User: The target is a DUF2147 domain-containing protein from Hyphomicrobiales, possibly just one domain of it. Where does my nanobody sit on it?

Target sequence: MIRRVFGAALAAGLMTASMAAAASPDGKWLTESGKTQVQIAPCGSNYCGTIVWQKTPSNDVKNPDAAKRSRPLVGTEMLSDLSADGDNAWKGKLYNFENGKTYTGKMELTDANTLKLSGCIMGGVICKSQTWRRTK

Starting nanobody sequence: QLQLVESGGGLVQAGGSMRLSCAASGTFIVYAMGWHRQAPGKQRELVARIGNTFISYDDSVKGRFTISRDNTKNTVYLQMNSLKVEDTAVYYCAARTVNPGVGGYAEEYWGQGTQVTVSS

Computed backbone of the complex, before any changes:
């Protein structure tokens, strides 16, 4: 039996290293309500996110700057300066157009197509979260 | 298509100042503009970005560089003060646009670049 020769011939396969694929938030995401799509893309070494679609187009009417209230929400940045904060997690700034406030935001990929976003007050003690689904 | 035209680069002594400008032309909605740079043998890096909601700077330029935008001319500026030899790079203007409609998306456009050289 030549079993030892076959085992040696298969050792060439040890060169195929298994690499853990890092998940990326880059892409387009549908908000929990299903009413808004946000495209996340690199901005330097961080990530940023911009509204690219709304089911019902509307303006930034709650913006604290009155001069900005007539601007469309499509093209408005919701996420900025999202820096790495552990595996599959980021932190940065979140603009909530429903109340016009900017929060410290946290973002986590719970799987390749599911993004959990949290906005926090009181230095990160009290948080609200949403689940976004990757689209396209 | 969106076209970006940079100007203002050149040679400057360390400690000096320089102002870059970039004019965007086209019919797209431009929601963010910024400057990136690429030094020899290095990857292109973000320097500064100005959007509708946020302004961002790389840590290496905070307090020395200022980004501003003239919405009436659709032009972005980078005021660079206290220049250092390590600021030597090709500086690229970038703009991000939104293409609305079913399945709306964003795109990024780049200028040709302008050389900034800081001599000691």
């Amino acid at each position: 039996m030549i079993r030892r020769v076959f085992g040696a011939a298969l050792a060439a396969g040890l060169m195929t290293a298994s690499m853990a694929a890092a998940a990326s938030p880059d892409g387009k995401w549908l908000t929990e309500s299903g009413k808004t799509q946000v495209q996340i893309a690199p901005c330097g070494s961080n990530y940023c996110g911009t509204i690219v679609w709304q089911k019902t187009p509307s303006n930034d009417v709650k913006n604290p700057d009155a001069a900005k209230r007539s601007r469309p929400l499509v093209g408005t940045e919701m996420l900025s300066d999202l820096s790495a904060d552990g595996d599959n997690a980021w932190k940065g700034k979140l603009y909530n157009f429903e109340n016009g406030k900017t929060y410290t935001g946290k973002m986590e990929l719970t799987d390749a197509n599911t993004l959990k976003l949290s906005g926090c007050i009181m230095g990160g003690v009290i948080c609200k979260s949403q689940t976004w689904r990757r689209t396209k | 298509q969106l076209q970006l035209v940079e100007s203002g680069g050149g040679l400057v002594q360390a400690g000096g100042s320089m102002r870059l400008s970039c004019a965007a032309s086209g019919t797209f909605i431009v929601y963010a503009m910024g400057w990136h740079r690429q030094a020899p043998g290095k990857q292109r890096e973000l320097v500064a970005r100005i959007g509708n909601t946020f302004i961002s700077y790389d840590d290496s330029v905070k307090g020395r560089f200022t980004i501003s935008r003239d919405n009436t001319k659709n032009t972005v500026y980078l005021q660079m003060n206290s220049l250092k030899v390590e600021d030597t790079a090709v500086y690229y203007c970038a703009a991000r646009t939104v293409n609305p409609g079913v399945g709306g998306y964003a795109e990024e456009y780049w200028g040709q670049g302008t050389q900034v050289t800081v001599s000691s």

Expert: The modelled site spans several strands and adjoining loops, which all three CDRs reach. Every structure and binding outcome here comes from computation, not from experiment. Nanobody numbering is sequential along the chain.

User: What does A106I do? In the binder's CDR3, A106 makes a backbone hydrogen bond to target Q39.

Expert: It is predicted to improve binding, and this candidate becomes the baseline. Isoleucine keeps the hydrogen bond and packs against target Q39 and T50, probably covering surface that alanine is too short to reach.

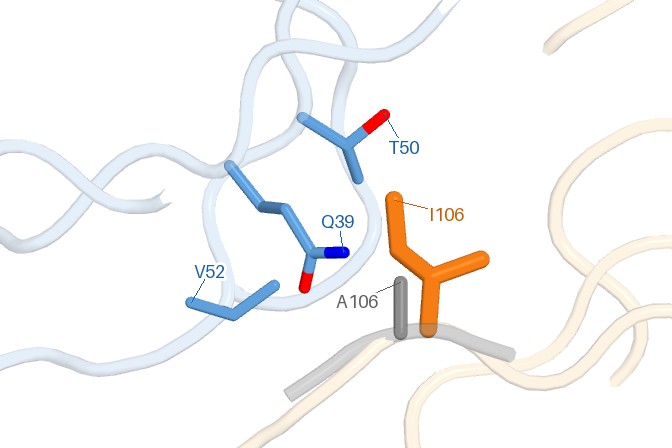
A106I is shown with target Q39, T50 and V52, with the old side chain gray, the new one orange and target residues blue. Each close-up shows one of several predicted models, with close polar atoms joined by dashes; a bond that most other predictions lack is treated as absent in the text.

User: What about S56H in CDR2? The serine hydrogen-bonds to target D81.

Expert: This candidate is a poorer predicted binder. Histidine still bonds to D81, but binder R49 loses its packing on target C43. The larger ring may shift the neighboring interface.

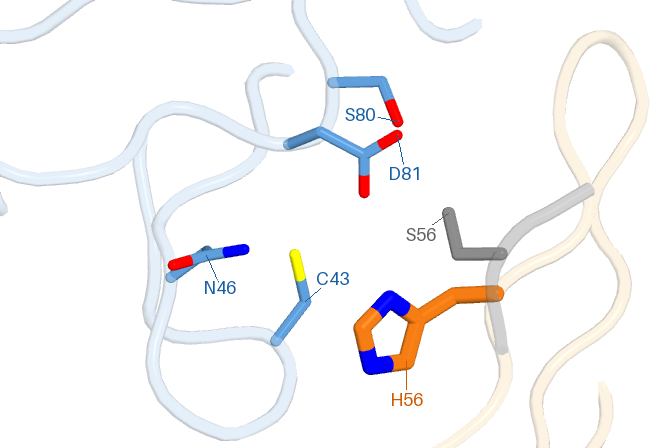
S56H is shown with target C43, N46, S80 and D81.

User: The backbone of G104, in CDR3, hydrogen-bonds to target K28. How does G104A fare?

Expert: The modelled interface deteriorates sharply. The hydrogen bond disappears, and alanine only grazes target K28 and V52. The loop may need glycine's small size or unusual backbone angles to present that bond.

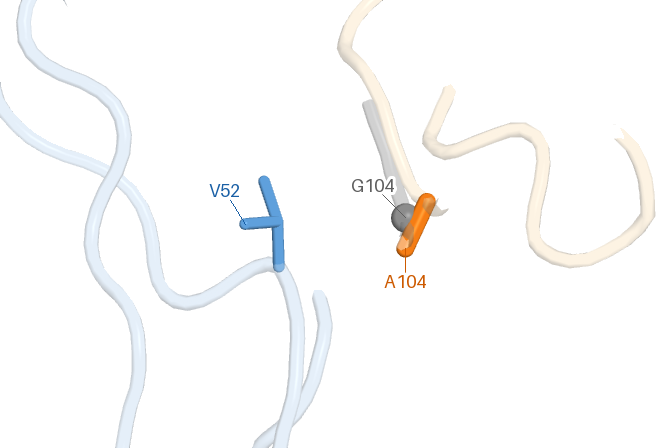
G104A appears beside target V52.

User: And R96V? This CDR3 arginine hydrogen-bonds to the backbone of target P42.

Expert: It is predicted to destabilize the complex greatly, and no reliable binding arrangement emerges. Valine's short side chain cannot donate a hydrogen bond, so the substitution likely removes an anchor.

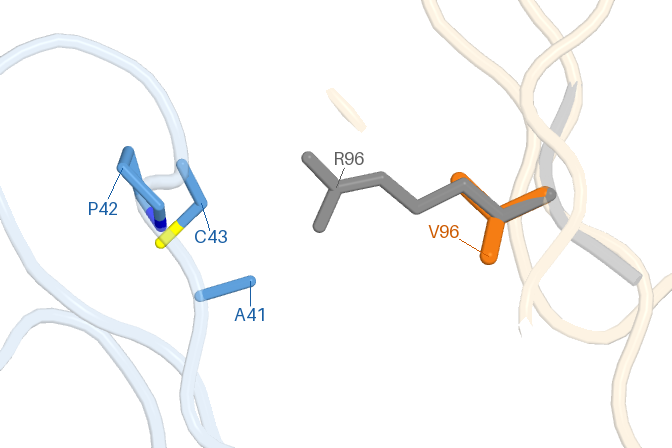
R96V is laid onto the baseline pose near target A41, P42 and C43.

User: Suppose S56Y puts tyrosine in place of the serine that bonds to target D81.

Expert: That is predicted to be very harmful. Tyrosine rests against D81 without the hydrogen bond. Both residues have a hydroxyl, but the ring probably carries it too far out to serve the same partner.

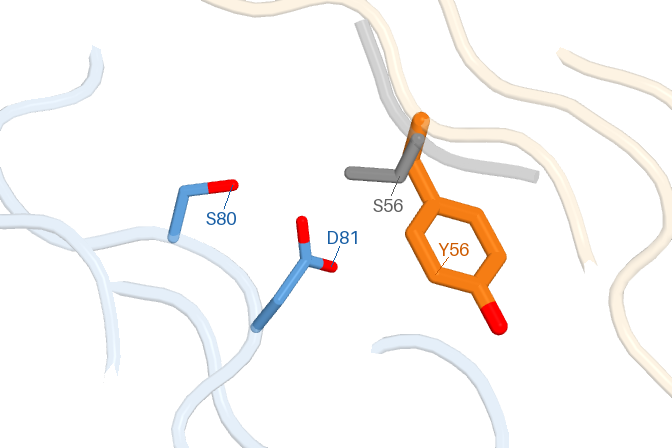
S56Y is drawn with target S80 and D81.

User: What happens with Y105L+I106V in CDR3? Y105 brushes target Q39 and V52, while I106 bonds to Q39 through its backbone and packs on Q39 and T50.

Expert: The pair is predicted to impair binding severely. The nanobody cannot be placed with confidence, so its new contacts are unknown. Both side chains shrink, and this candidate alone cannot assign the loss to either.

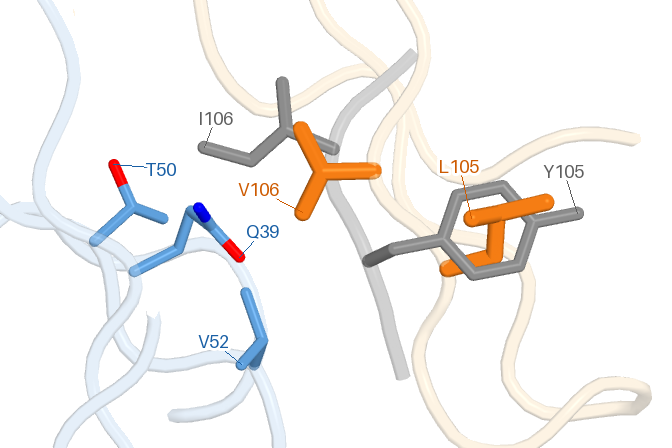
Y105L+I106V is shown with target Q39, T50 and V52.

User: How about G104L, at the glycine whose backbone bonds to target K28?

Expert: It gives a much poorer predicted binder, with no dependable pose. Together with the alanine result, this suggests that the loop has little tolerance for a side chain here.

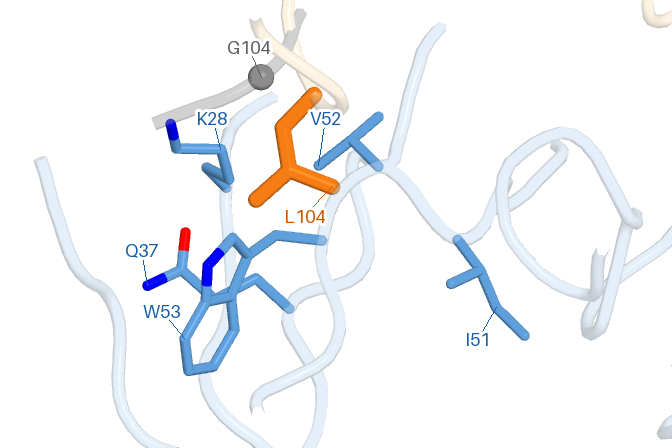
G104L is laid onto the baseline pose among target K28, Q37, I51, V52 and W53.

User: In CDR2, N52 makes a backbone hydrogen bond to target K68. What does N52Y do?

Expert: The modelled interface deteriorates markedly. Tyrosine lies against target R71 and G75, but the bond to K68 is gone. The ring may displace the backbone, at a cost its packing does not repay.

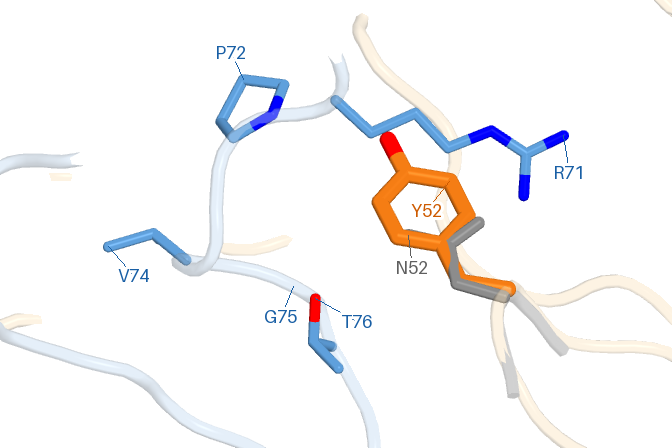
N52Y appears with target R71, P72, V74, G75 and T76.

User: And N52W, replacing that same asparagine with its bond to target K68?

Expert: It is predicted to be harmless but no real gain, so the baseline keeps asparagine. Tryptophan preserves the backbone bond and packs against target R71, P72 and G75. Since it is larger than tyrosine, keeping that bond seems to matter more than size.

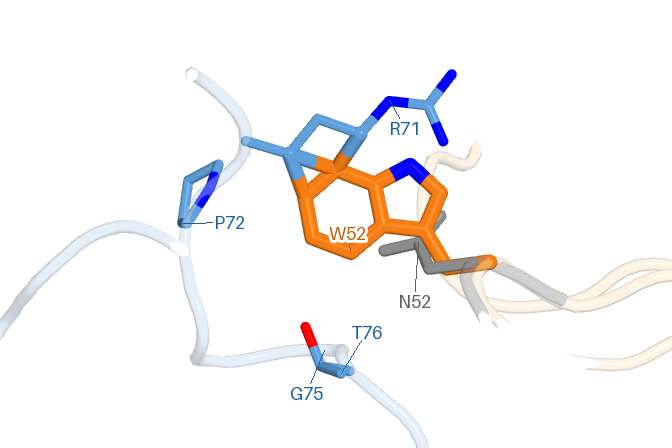
N52W appears with target R71, P72, G75 and T76.

User: Binder S56 hydrogen-bonds to the acidic target D81. What comes of S56R?

Expert: It is predicted to destabilize the complex strongly, leaving the pose uncertain. Arginine could in principle pair with aspartate, but it is probably too long for a spacing that suits serine.

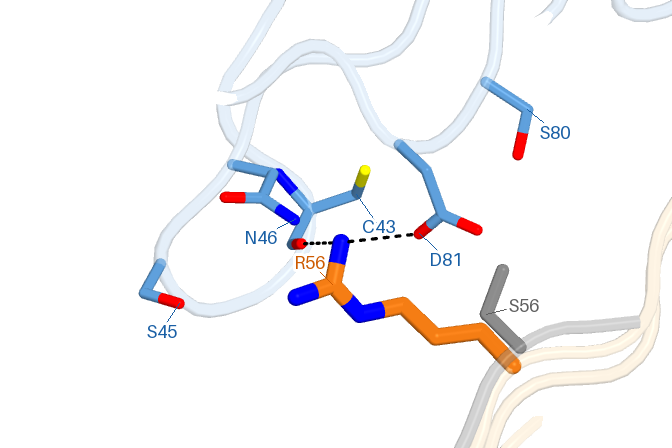
S56R is shown with target C43, S45, N46, S80 and D81.

User: What about Y105L alone? The tyrosine only lightly touches target Q39 and V52.

Expert: Even alone, it is predicted to be very harmful. Leucine finds no consistent target contact, and binder I106 gains packing on target V52 but loses its backbone bond to Q39. Tyrosine may therefore help hold CDR3 in shape. This substitution could also account for the Y105L+I106V result, leaving valine's own effect unknown.

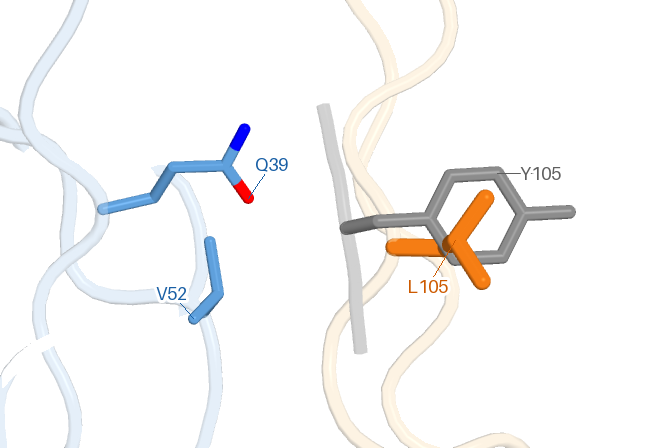
Y105L is drawn with target Q39 and V52.

User: Binder R49, in CDR2, forms a salt bridge with target E77 and packs on C43. How does R49I do?

Expert: This candidate is a far poorer predicted binder, without a trustworthy pose. Isoleucine has neither arginine's charge nor its reach, so losing the salt bridge is a likely cause.

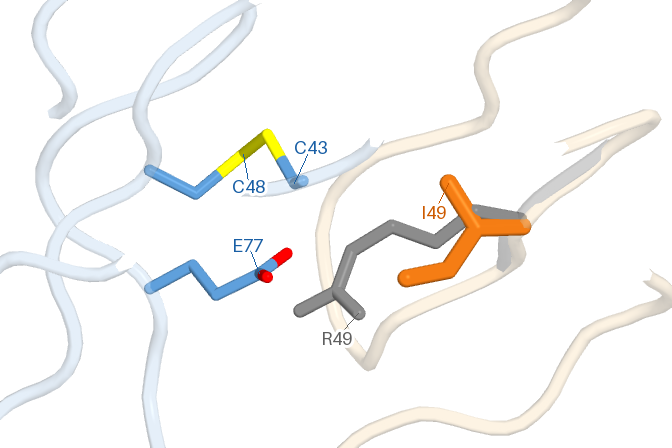
R49I is laid onto the baseline pose near target C43, C48 and E77.

User: What if S56A puts alanine where serine bonds to target D81?

Expert: It is predicted to impair binding, though less than tyrosine or arginine there. Alanine scarcely reaches D81 and has no hydroxyl to offer. Taken together, these variants suggest that the position needs both small size and a hydrogen bond.

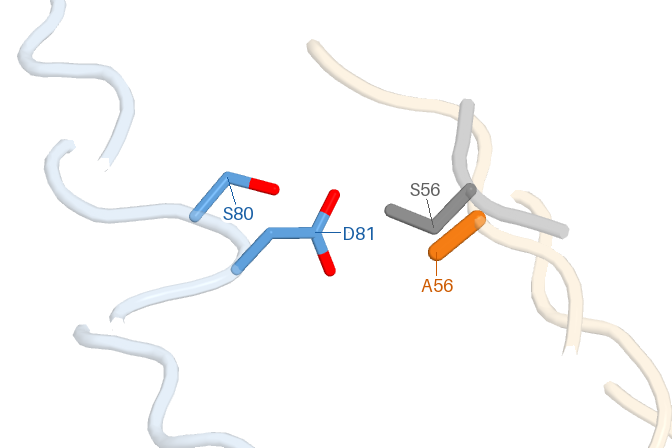
S56A is shown with target S80 and D81.

User: Consider T53F+Y105R. In CDR2, T53 hydrogen-bonds to the backbone of target E77 and packs on Y95, while binder Y105 skims target Q39 and V52.

Expert: The modelled interface deteriorates greatly. Phenylalanine packs on target T76 and Y95, but binder F54 loses its own packing on Y95. Arginine skims the same residues as the tyrosine. Crowding between adjacent rings or a disturbed CDR3 could be responsible, and neither substitution is isolated.

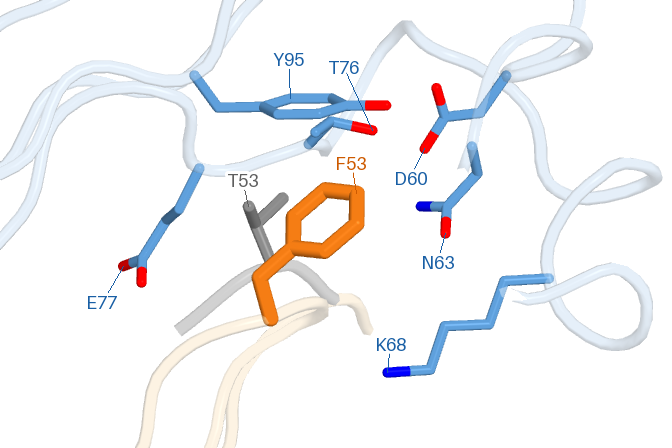
T53F is shown with target D60, N63, K68, T76, E77 and Y95.

User: What does I106Q do? The isoleucine packs on target Q39 and T50, with a backbone bond to Q39.

Expert: It is predicted to impair binding badly, and the nanobody has no convincing placement. Flexible, polar glutamine probably cannot reproduce the packing of a branched hydrophobic side chain, even beside polar target residues.

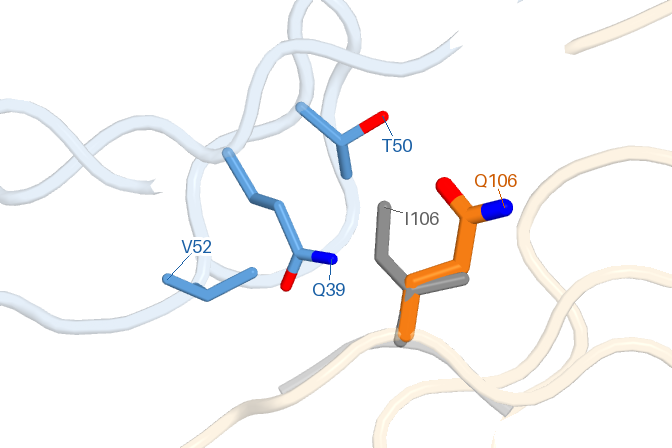
I106Q is laid onto the baseline pose near target Q39, T50 and V52.

User: And T53V, at the threonine that bonds to the backbone of target E77 and packs on Y95?

Expert: It is predicted to stabilize the complex and joins A106I in the baseline. Valine gives up the hydrogen bond but still packs on Y95. It has nearly threonine's shape, with a methyl replacing the hydroxyl, so it may suit the aromatic neighbor better and cost less to bury.

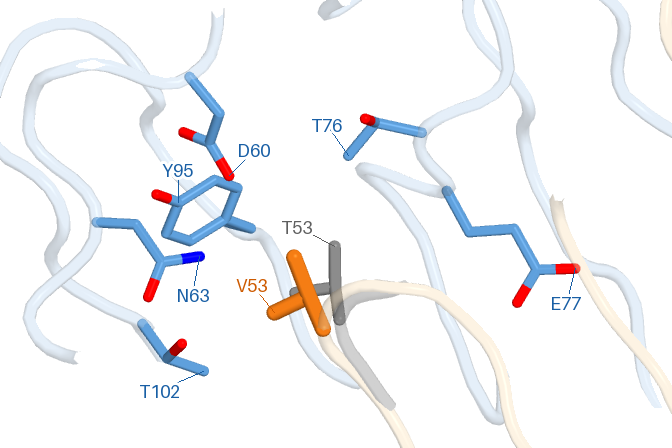
T53V appears with target D60, N63, T76, E77, Y95 and T102.

User: How does I55T+G103N fare? In the baseline, I55 of CDR2 just grazes target D81, and G103 of CDR3 just grazes target K28.

Expert: The pair is predicted to be helpful, and both substitutions are carried forward. Threonine has no persistent target contact, and asparagine still only brushes K28. The contacts do not explain the gain, and neither substitution can be credited alone.

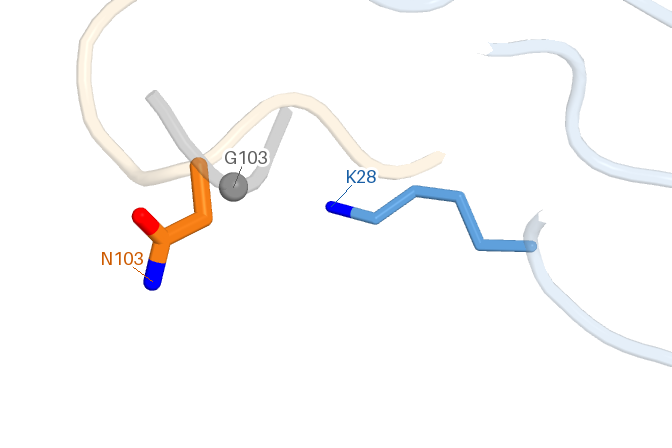
G103N is drawn beside target K28.

User: Which candidate is best overall?

Expert: A106I+T53V+I55T+G103N, which is a far better predicted binder than the starting nanobody and has a confidently modelled interface.

Its sequence: QLQLVESGGGLVQAGGSMRLSCAASGTFIVYAMGWHRQAPGKQRELVARIGNVFTSYDDSVKGRFTISRDNTKNTVYLQMNSLKVEDTAVYYCAARTVNPGVNGYIEEYWGQGTQVTVSS

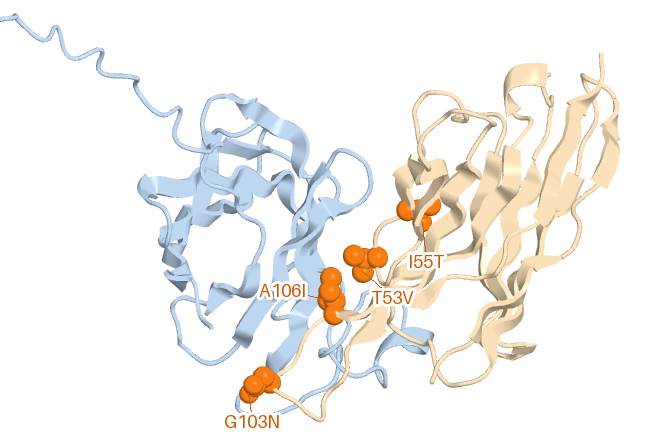
The whole final complex is shown with the target pale blue, the binder pale orange and side chains that differ from the start as orange spheres.

User: So what does this target want from a binder?

Expert: The predictions favor polar anchors of the right length: binder R49 for the salt bridge to target E77, binder R96 for the backbone of target P42, and a small serine at binder position 56, although its bond to target D81 is not evident in the final model. Backbone bonds also appear important, from binder G104 to target K28, binder 106 to target Q39, and binder 52, as asparagine or tryptophan, to target K68.

Around these, the predictions favor hydrophobic packing, with binder V53 on target Y95 and binder I106 on target Q39 and T50. Binder F54 covers target M78, S80, K93, Y95 and T102, and binder V98 meets target V52, V74 and G75, though no substitution probes either.

In the binder, they argue against replacing either arginine with a shorter hydrophobic residue, adding a side chain at 104, enlarging 56, or placing tyrosine at 52 or glutamine at 106. They also favor keeping Y105, which seems to support its loop despite touching the target so lightly.